Mutations in a nanobody against a Bacilli ABC transporter ATP-binding protein

Target, an ABC transporter ATP-binding protein from Bacilli: MSAIIELKDVNLAYTASQTTALEDVNLVIPRGSRTAIVGPNGAGKSSLFKVILGLEKPDTGQVRLLGQEAGLERLIAQKVAYIPQSSQVNWQFPATVFEIVLMGRFAHSKGMFRRPTKADRQIVEQALERLKIADLRHRQIDQLSGGQRQRVFLARALAQEAELYLMDEPLAGIDQATEIMIMDMLKEFQCEGKTSIVIHHDLTTLDAYFDHLVWLHKHVIDSGPMDETLTSENYQATYGIGNGLFLGNAKGGSHV

Starting nanobody, numbered sequentially along the chain: EVQLVESGGGLVQPGGSLTLSCAASGFTDNDLGMAWYRQAPGKKRELVAGISLEGATKYDDSVKGRFTISRDNAKNSVYLQMNSLRAEDTAVYYCARIYLGILGEPYEVWGQGTLVTVSS

Here is the predicted structure of the unmutated complex.
């Protein structure tokens, strides 16, 4: 099984806040997995995504994506899709659903005078239909529910035709129908040989939704197949002095 | 690098009209469109009008029916026609180019601003 992500001795600190975000991170994520990343607030989960996306340059260490260490900006633009948490995107600008989803196609354009092709528009329409939001194509994104906005971001990711999908708490605060669509889509990606990596909050759904697990608290505490890695020992090492029985305990901030 | 140059501000009497213009240079893959914002003394900068790449528009409720945003794609310019001006329209008006970041967040690149003063 080849790796889609390999991080070797990755360190990151934010100078402005004097905050250490990642410490000696060593991580291998298998190609074709559905991987969850869990850890407490401040564990470095978002910083890890920013490193993978090329939005933060690590202070030290090596980053390998899709078997490459060089040319990562172009590789990320073409092969990596990011789906934000819908509640963290605040829109006042009148972007339409169609315009947002079409931005997924920009990874396949070259030059300064790019224009959407007929094929690009067809791919966008197919993505809108797959997520059952084609009737919303002309709606402004600020007029949508959280679940509808999440489907728009998923449609953008589908239109990109990526190989690696990064999702930041995609199930938080959405309706059940959208949750089912997301999980079905992750299984479909896996069947196509694609990889998904999800920052996930609800520890009680880990074994139902994912086949690979990463425990993060500035370091990688442990990572591996879900059935070998979902342990109370790893939970305690990651979340600290809690005494929760995490197989029946939603420790991600819900137990006091 | 994207540069934005506003013009057309000035002093005008209530009920008057002004046309603001903004010339933009540069282009990037993640461009969503352009907007006008304004900031009155002691207030937050707020959206006045926006126009997407395909022509979808949005106006603040206080300016609907009085202000019109338009763009000239050939000149890479956006305009704000301001009619029936009121004293409460007095502000620094900023042109902005709107982008979508990799994390899905919209962000703005601002011009220097142009002052509009509405007073008798």
């Amino acid at each position: 099984m080849s790796a889609i992500i390999e991080l070797k001795d990755v360190n990151l600190a934010y100078t402005a806040s004097q905050t250490t975000a990642l410490e000696d991170v060593n991580l291998v994520i298998p190609r074709g997995s559905r991987t969850a990343i869990v850890g407490p607030n401040g564990a470095g989960k978002s910083s890890l995504f920013k490193v993978i996306l090329g939005l933060e340059k690590p202070d030290t260490g090596q980053v390998r994506l899709l078997g490459q260490e060089a040319g990562l900006e172009r590789l990320i633009a073409q092969k990596v899709a990011y789906i934000p948490q819908s509640s963290q995107v605040n829109w006042q600008f009148p972007a339409t659903v169609f315009e947002i989803v079409l931005m997924g196609r920009f990874a396949h354009s070259k030059g300064m005078f790019r224009r959407p092709t007929k094929a690009d528009r067809q791919i966008v329409e197919q993505a809108l239909e797959r997520l059952k939001i084609a009737d919303l194509r002309h709606r402004q994104i600020d007029q949508l529910s959280g679940g509808q906005r999440q489907r728009v971001f998923l449609a953008r990711a589908l239109a990109q035709e990526a190989e690696l999908y990064l999702m930041d708490e995609p199930l938080a605060g959405i309706d059940q129908a959208t949750e089912i669509m997301i999980m079905d889509m992750l299984k479909e990606f896996q069947c196509e040989g694609k990889t998904s990596i999800v920052i996930h909050h609800d520890l009680t759904t880990l074994d139902a939704y994912f086949d690979h697990l990463v425990w993060l608290h500035k370091h990688v505490i442990d990572s591996g197949p879900m059935d070998e890695t979902l342990t109370s020992e790893n939970y305690q090492a990651t979340y600290g002095i809690g005494n929760g029985l995490f197989l029946g305990n939603a420790k991600g901030g819900s137990h006091v | 690098e994207v540069q934005l140059v506003e013009s057309g501000g000035g002093l005008v009497q209530p009920g008057g009209s002004l046309t603001l213009s903004c010339a933009a240079s540069g282009f990037t893959d993640n461009d969503l469109g352009m907007a006008w914002y304004r900031q009155a003394p002691g207030k937050k900068r707020e959206l006045v009008a926006g126009i997407s790449l395909e022509g979808a528009t949005k106006y603040d409720d206080s300016v609907k029916g009085r202000f019109t945003i338009s763009r000239d794609n050939a000149k890479n310019s956006v305009y704000l026609q301001m009619n029936s001006l009121r004293a409460e329209d007095t502000a620094v008006y900023y042109c902005a180019r709107i982008y979508l970041g990799i994390l899905g967040e919209p962000y703005e690149v601002w011009g220097q601003g142009t002052l509009v003063t509405v007073s008798s």

All structures and binding effects here are model predictions, and experiments might show otherwise.

Trial 1. N30I + E54L was predicted to bind more tightly than the starting design and became the current lead. In CDR1, N30 had only grazed target M103, whereas I30 lay against both M103 and F106. In CDR2, E54 had placed a negative charge beside target E99; L54 kept the backbone hydrogen bond to E99 and also reached target F98. Binder T28 gained contacts with target G111 and M112. Relief of charge repulsion and added nonpolar contact were both plausible causes, but neither mutation was tested alone.

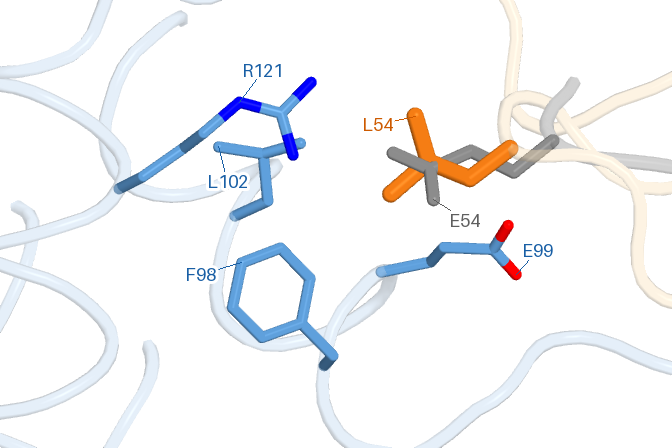
E54L beside target F98, E99, L102 and R121, with the old side chain in gray, the new one in orange and target residues in blue. The close-ups each come from a single predicted structure, whose polar contacts are dashed; only those that persist from model to model count as bonds in the text.

Trial 2. S52R + K58S was strongly disfavored by the calculation. In CDR2, R52 formed a salt bridge with target E99 where serine had made a hydrogen bond. S58, however, lost the lysine's salt bridge to target D142 and most of its contact with P94, and CDR1 lost contacts with the target's G111–F113 loop. The new charge pair apparently could not offset these losses.

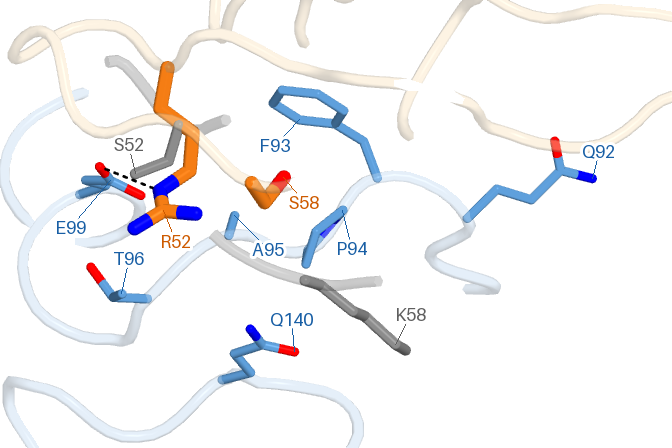
S52R + K58S with target Q92, F93, P94, A95, T96, E99 and Q140.

Trial 3. I51V + G104A was expected to hurt binding. Position 51 in CDR2 only brushed target F93 with either side chain. In CDR3, A104 gained a backbone hydrogen bond to target R156, which glycine had scarcely reached. These local contacts did not explain the decline, although binder F27 and T28 again lost their hold on the target's G111–F113 loop.

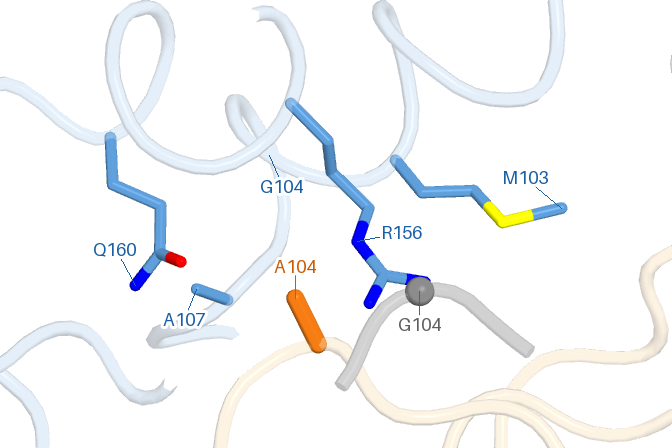
G104A near target M103, G104, A107, R156 and Q160, with the old binder laid onto the new pose.

Trial 4. A35W + G50Q was predicted to bind much more weakly than the current lead. W35 in CDR1 rested on target F93, as alanine already had, while Q50 in CDR2 kept only a glancing contact with target P94. The same F27 and T28 contacts disappeared. The larger side chains found no new partners, and their bulk near target F93 may have shifted the binder.

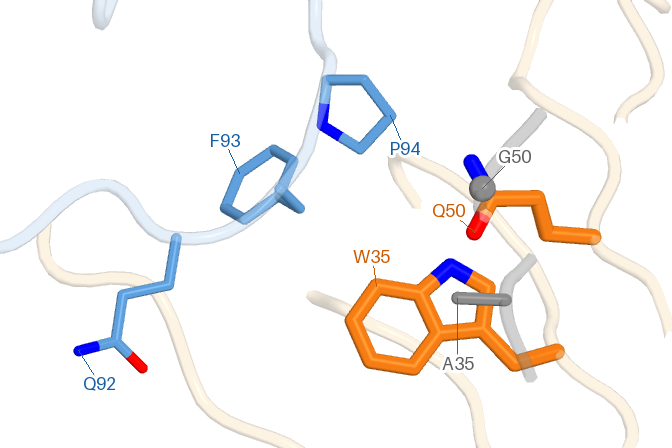
A35W + G50Q beside target Q92, F93 and P94.

Trial 5. A56W + E108R was favored by the calculation, and both mutations joined the current lead. A56 in CDR2 had hardly reached the target, whereas the broad tryptophan ring lay against target T96 and H138. In CDR3, E108 had no lasting partner, but R108 donated a hydrogen bond to the backbone of target W91. Framework residues Y37 and L47 also engaged target Q92. Either mutation could have supplied the gain, since each put a largely idle position to use.

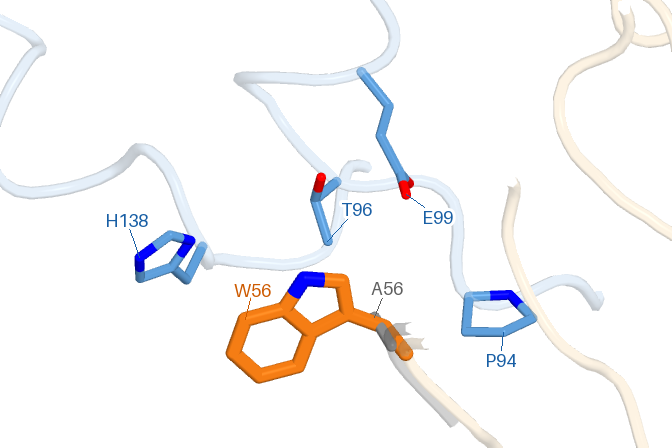
A56W with target P94, T96, E99 and H138.

Trial 6. D29F + G104F was expected to hurt badly, and the variant could not be placed reliably on the target. In the current lead, D29 in CDR1 hydrogen-bonded to the backbone of target G111, and G104 in CDR3 lay loosely among target P84, W91, F153 and R156. A phenyl ring cannot replace aspartate's polar group and needs far more room than glycine, so either change might have been responsible.

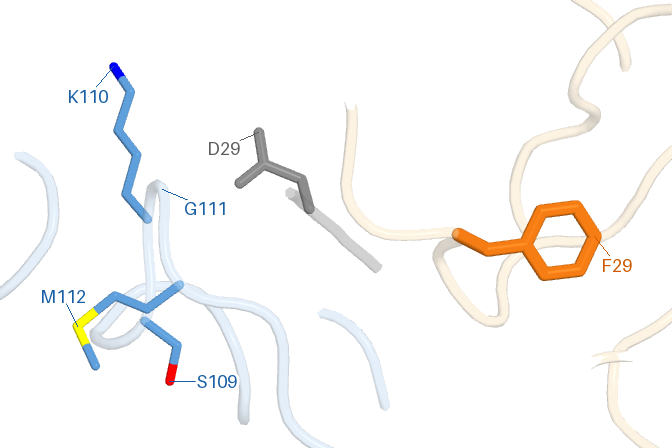
D29F near target S109, K110, G111 and M112, with the variant laid onto the earlier design's pose.

Trial 7. For I102L + R108L, much weaker binding was predicted. I102 in CDR3 had sat snugly against target L53 and L55, which the differently branched leucine only skimmed. L108 lost the arginine's hydrogen bond to the target W91 backbone, and the bond from binder Y37 to target Q92 also disappeared. Poorer shape fit and the missing hydrogen-bond donor may both have contributed.

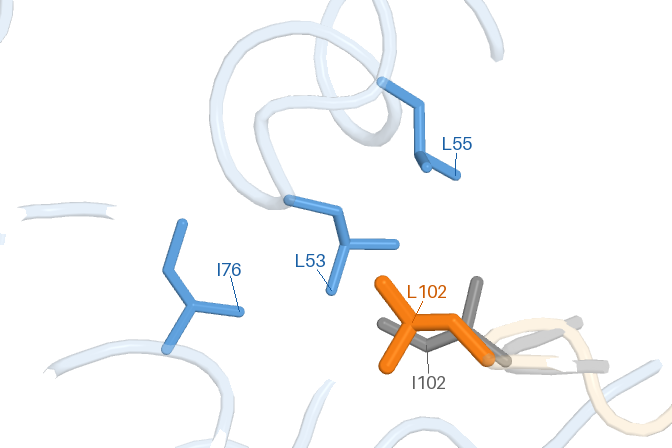
I102L beside target L53, L55 and I76.

Trial 8. T28W + L54R was heavily disfavored by the calculation, which gave no dependable complex. T28 in CDR1 had contacted target G111 and, in the current lead, shared a backbone hydrogen bond with target F113. L54 in CDR2 had rested against target F98 and E99. Arginine might in principle have paired with E99, but any such benefit could not be separated from the effect of a bulky tryptophan at position 28.

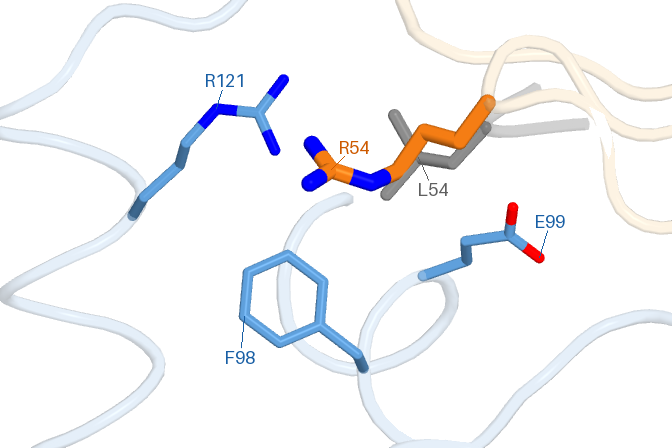
L54R near target F98, E99 and R121, with the variant laid onto the earlier design's pose.

Trial 9. W56V + K58R + P106L was predicted to bind more weakly. The short V56 gave up the tryptophan's contacts with target T96 and H138. R58 still lay against target P94, and L106 in CDR3 against target W91, like the residues they replaced. Loss of the ring was the most visible explanation, though it was not isolated.

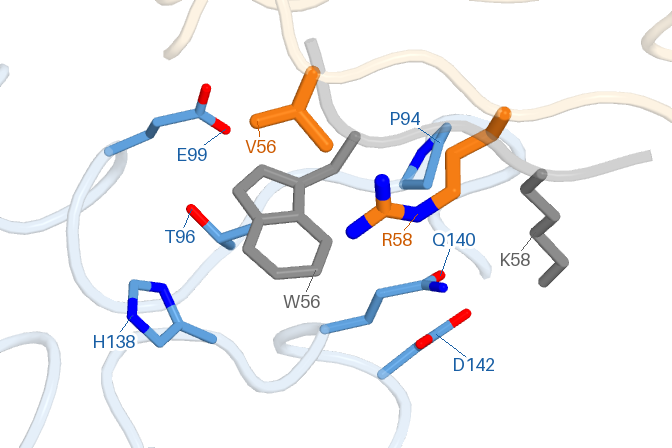
W56V + K58R with target P94, T96, E99, H138, Q140 and D142.

Trial 10. I30G + I98V left predicted binding about unchanged, and the current lead was retained. I30 had contacted target M103, F106, F113 and P116, whereas glycine kept only a faint contact with M103. V98 in CDR3 met target F93 as isoleucine had. New contacts from binder L32 to target F93 and from binder S52 to target P94 may have compensated, or the side chain at position 30 mattered less than its contacts suggested.

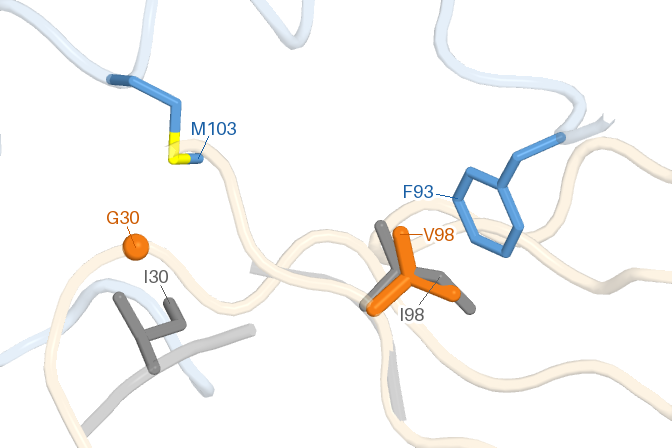
I30G + I98V near target F93 and M103, with the old binder laid onto the new pose.

Trial 11. D29S + G33W + R108M was expected to hurt binding severely. S29 and M108 lost the hydrogen bonds to the target backbone at G111 and W91, respectively. W33 in CDR1 reached target P94, but binder A35 lost its contact with target F93, and framework Y37 and L47 lost theirs with target Q92. The added aromatic contact seemed a poor exchange, and the ring may itself have displaced its neighbors.

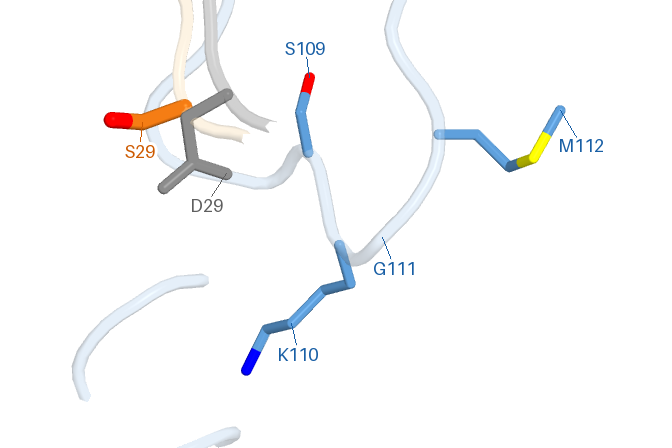
D29S beside target S109, K110, G111 and M112.

Trial 12. With I30M + T57F + I102M, the nanobody was predicted to bind more tightly, and this variant became the current lead. M30 stayed against target M103, F106 and F113, and M102 against target L53 and L55; flexible methionine plausibly suited both nonpolar patches. F57 in CDR2 made a backbone hydrogen bond to target Q140, which T57 had only grazed in the preceding lead. Nearby, binder L53 gained a backbone hydrogen bond to target E99, and binder S52 met target P94. CDR2 may have settled more closely, but no single mutation could be credited.

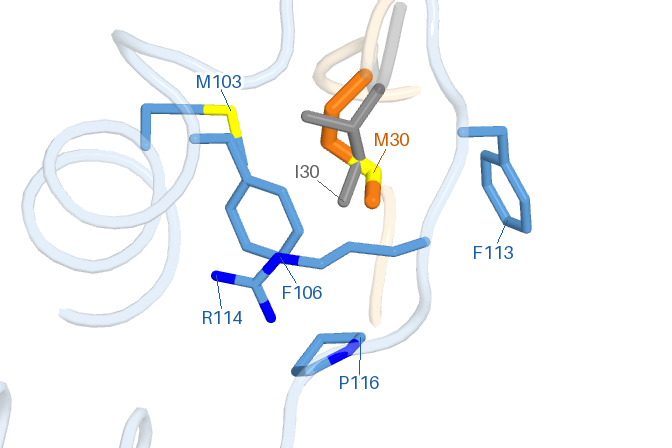
I30M with target M103, F106, F113, R114 and P116.

Trial 13. G33K + L100V was strongly disfavored by the calculation, and its binding arrangement remained uncertain. L100 in CDR3 had nestled against target W91, M103 and R156, a span that the shorter valine might not cover. G33 had lain just within reach of target F93, where a long, charged lysine could have been hard to accommodate.

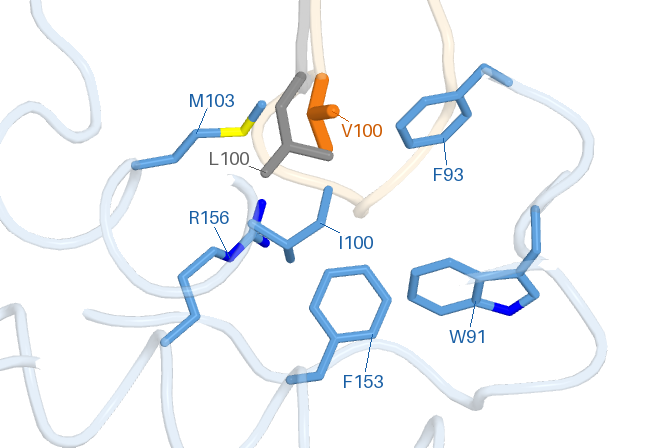
L100V among target W91, F93, I100, M103, F153 and R156.

Trial 14. G50A + S52G + F57I, all in CDR2, was predicted to bind far more weakly. A50 made closer contact with target F93 and P94, but G52 lost the serine's contacts with both, along with its hydrogen bond to target E99. I57 no longer bonded to target Q140, and binder W56 lost contact with target H138. The loop's losses probably outweighed the added methyl group at position 50.

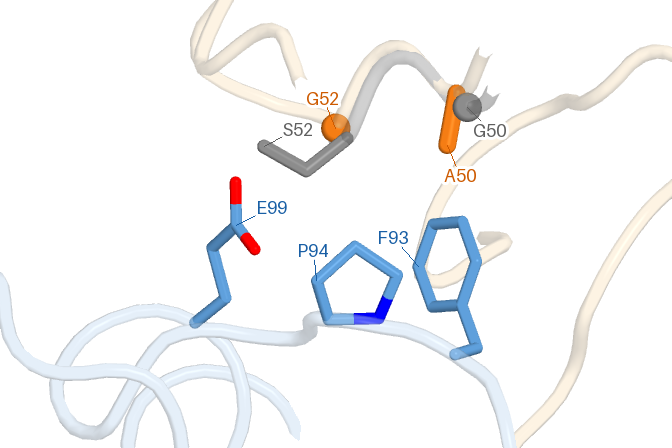
G50A + S52G beside target F93, P94 and E99.

The best design overall was that of trial 12: EVQLVESGGGLVQPGGSLTLSCAASGFTDMDLGMAWYRQAPGKKRELVAGISLLGWFKYDDSVKGRFTISRDNAKNSVYLQMNSLRAEDTAVYYCARIYLGMLGEPYRVWGQGTLVTVSS

It carried N30M + E54L + A56W + T57F + I102M + E108R, had a confidently modelled interface, and was predicted to bind much more tightly than the starting nanobody.

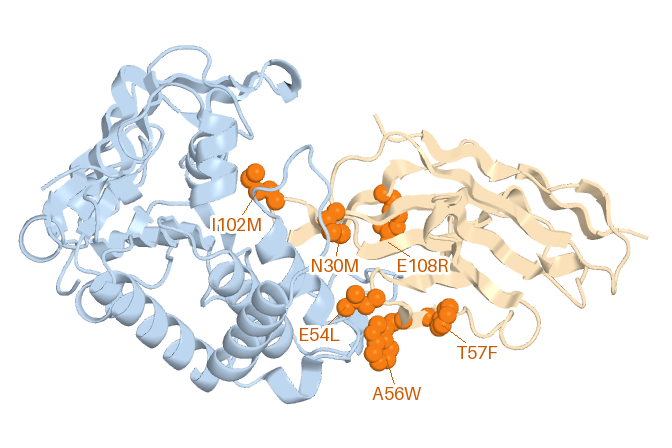
The final complex, with the target in pale blue, the binder in pale orange and side chains that differ from the start as orange spheres.

Because every trial combined mutations, the preferences of single positions remain inferences. The predictions favored a binder that surrounded the target's W91–P94 loop with nonpolar contacts, from L32, A35, I98, L100 and P106, while Y37 and R108 hydrogen-bonded to its backbone. In CDR2, they favored a small hydrogen-bonding serine at 52 and leucine rather than glutamate at 54, both facing target E99, and a large aromatic ring at 56 against target T96 and H138. K58 and the backbone of F57 extended this surface to target P94 and Q140. In CDR1, T28 and D29 held the target loop around G111. Methionine suited the nonpolar patches opposite binder positions 30 and 102, although glycine at 30 was tolerated alongside I98V.

The predictions disfavored combinations that put bulky residues at the binder's small positions 28, 33, 35, 50 or 104, shortened W56 or L100, or replaced the polar side chains of D29, S52, K58 or R108. A new salt bridge or aromatic contact did not rescue designs that gave up existing hydrogen bonds to the target's backbone.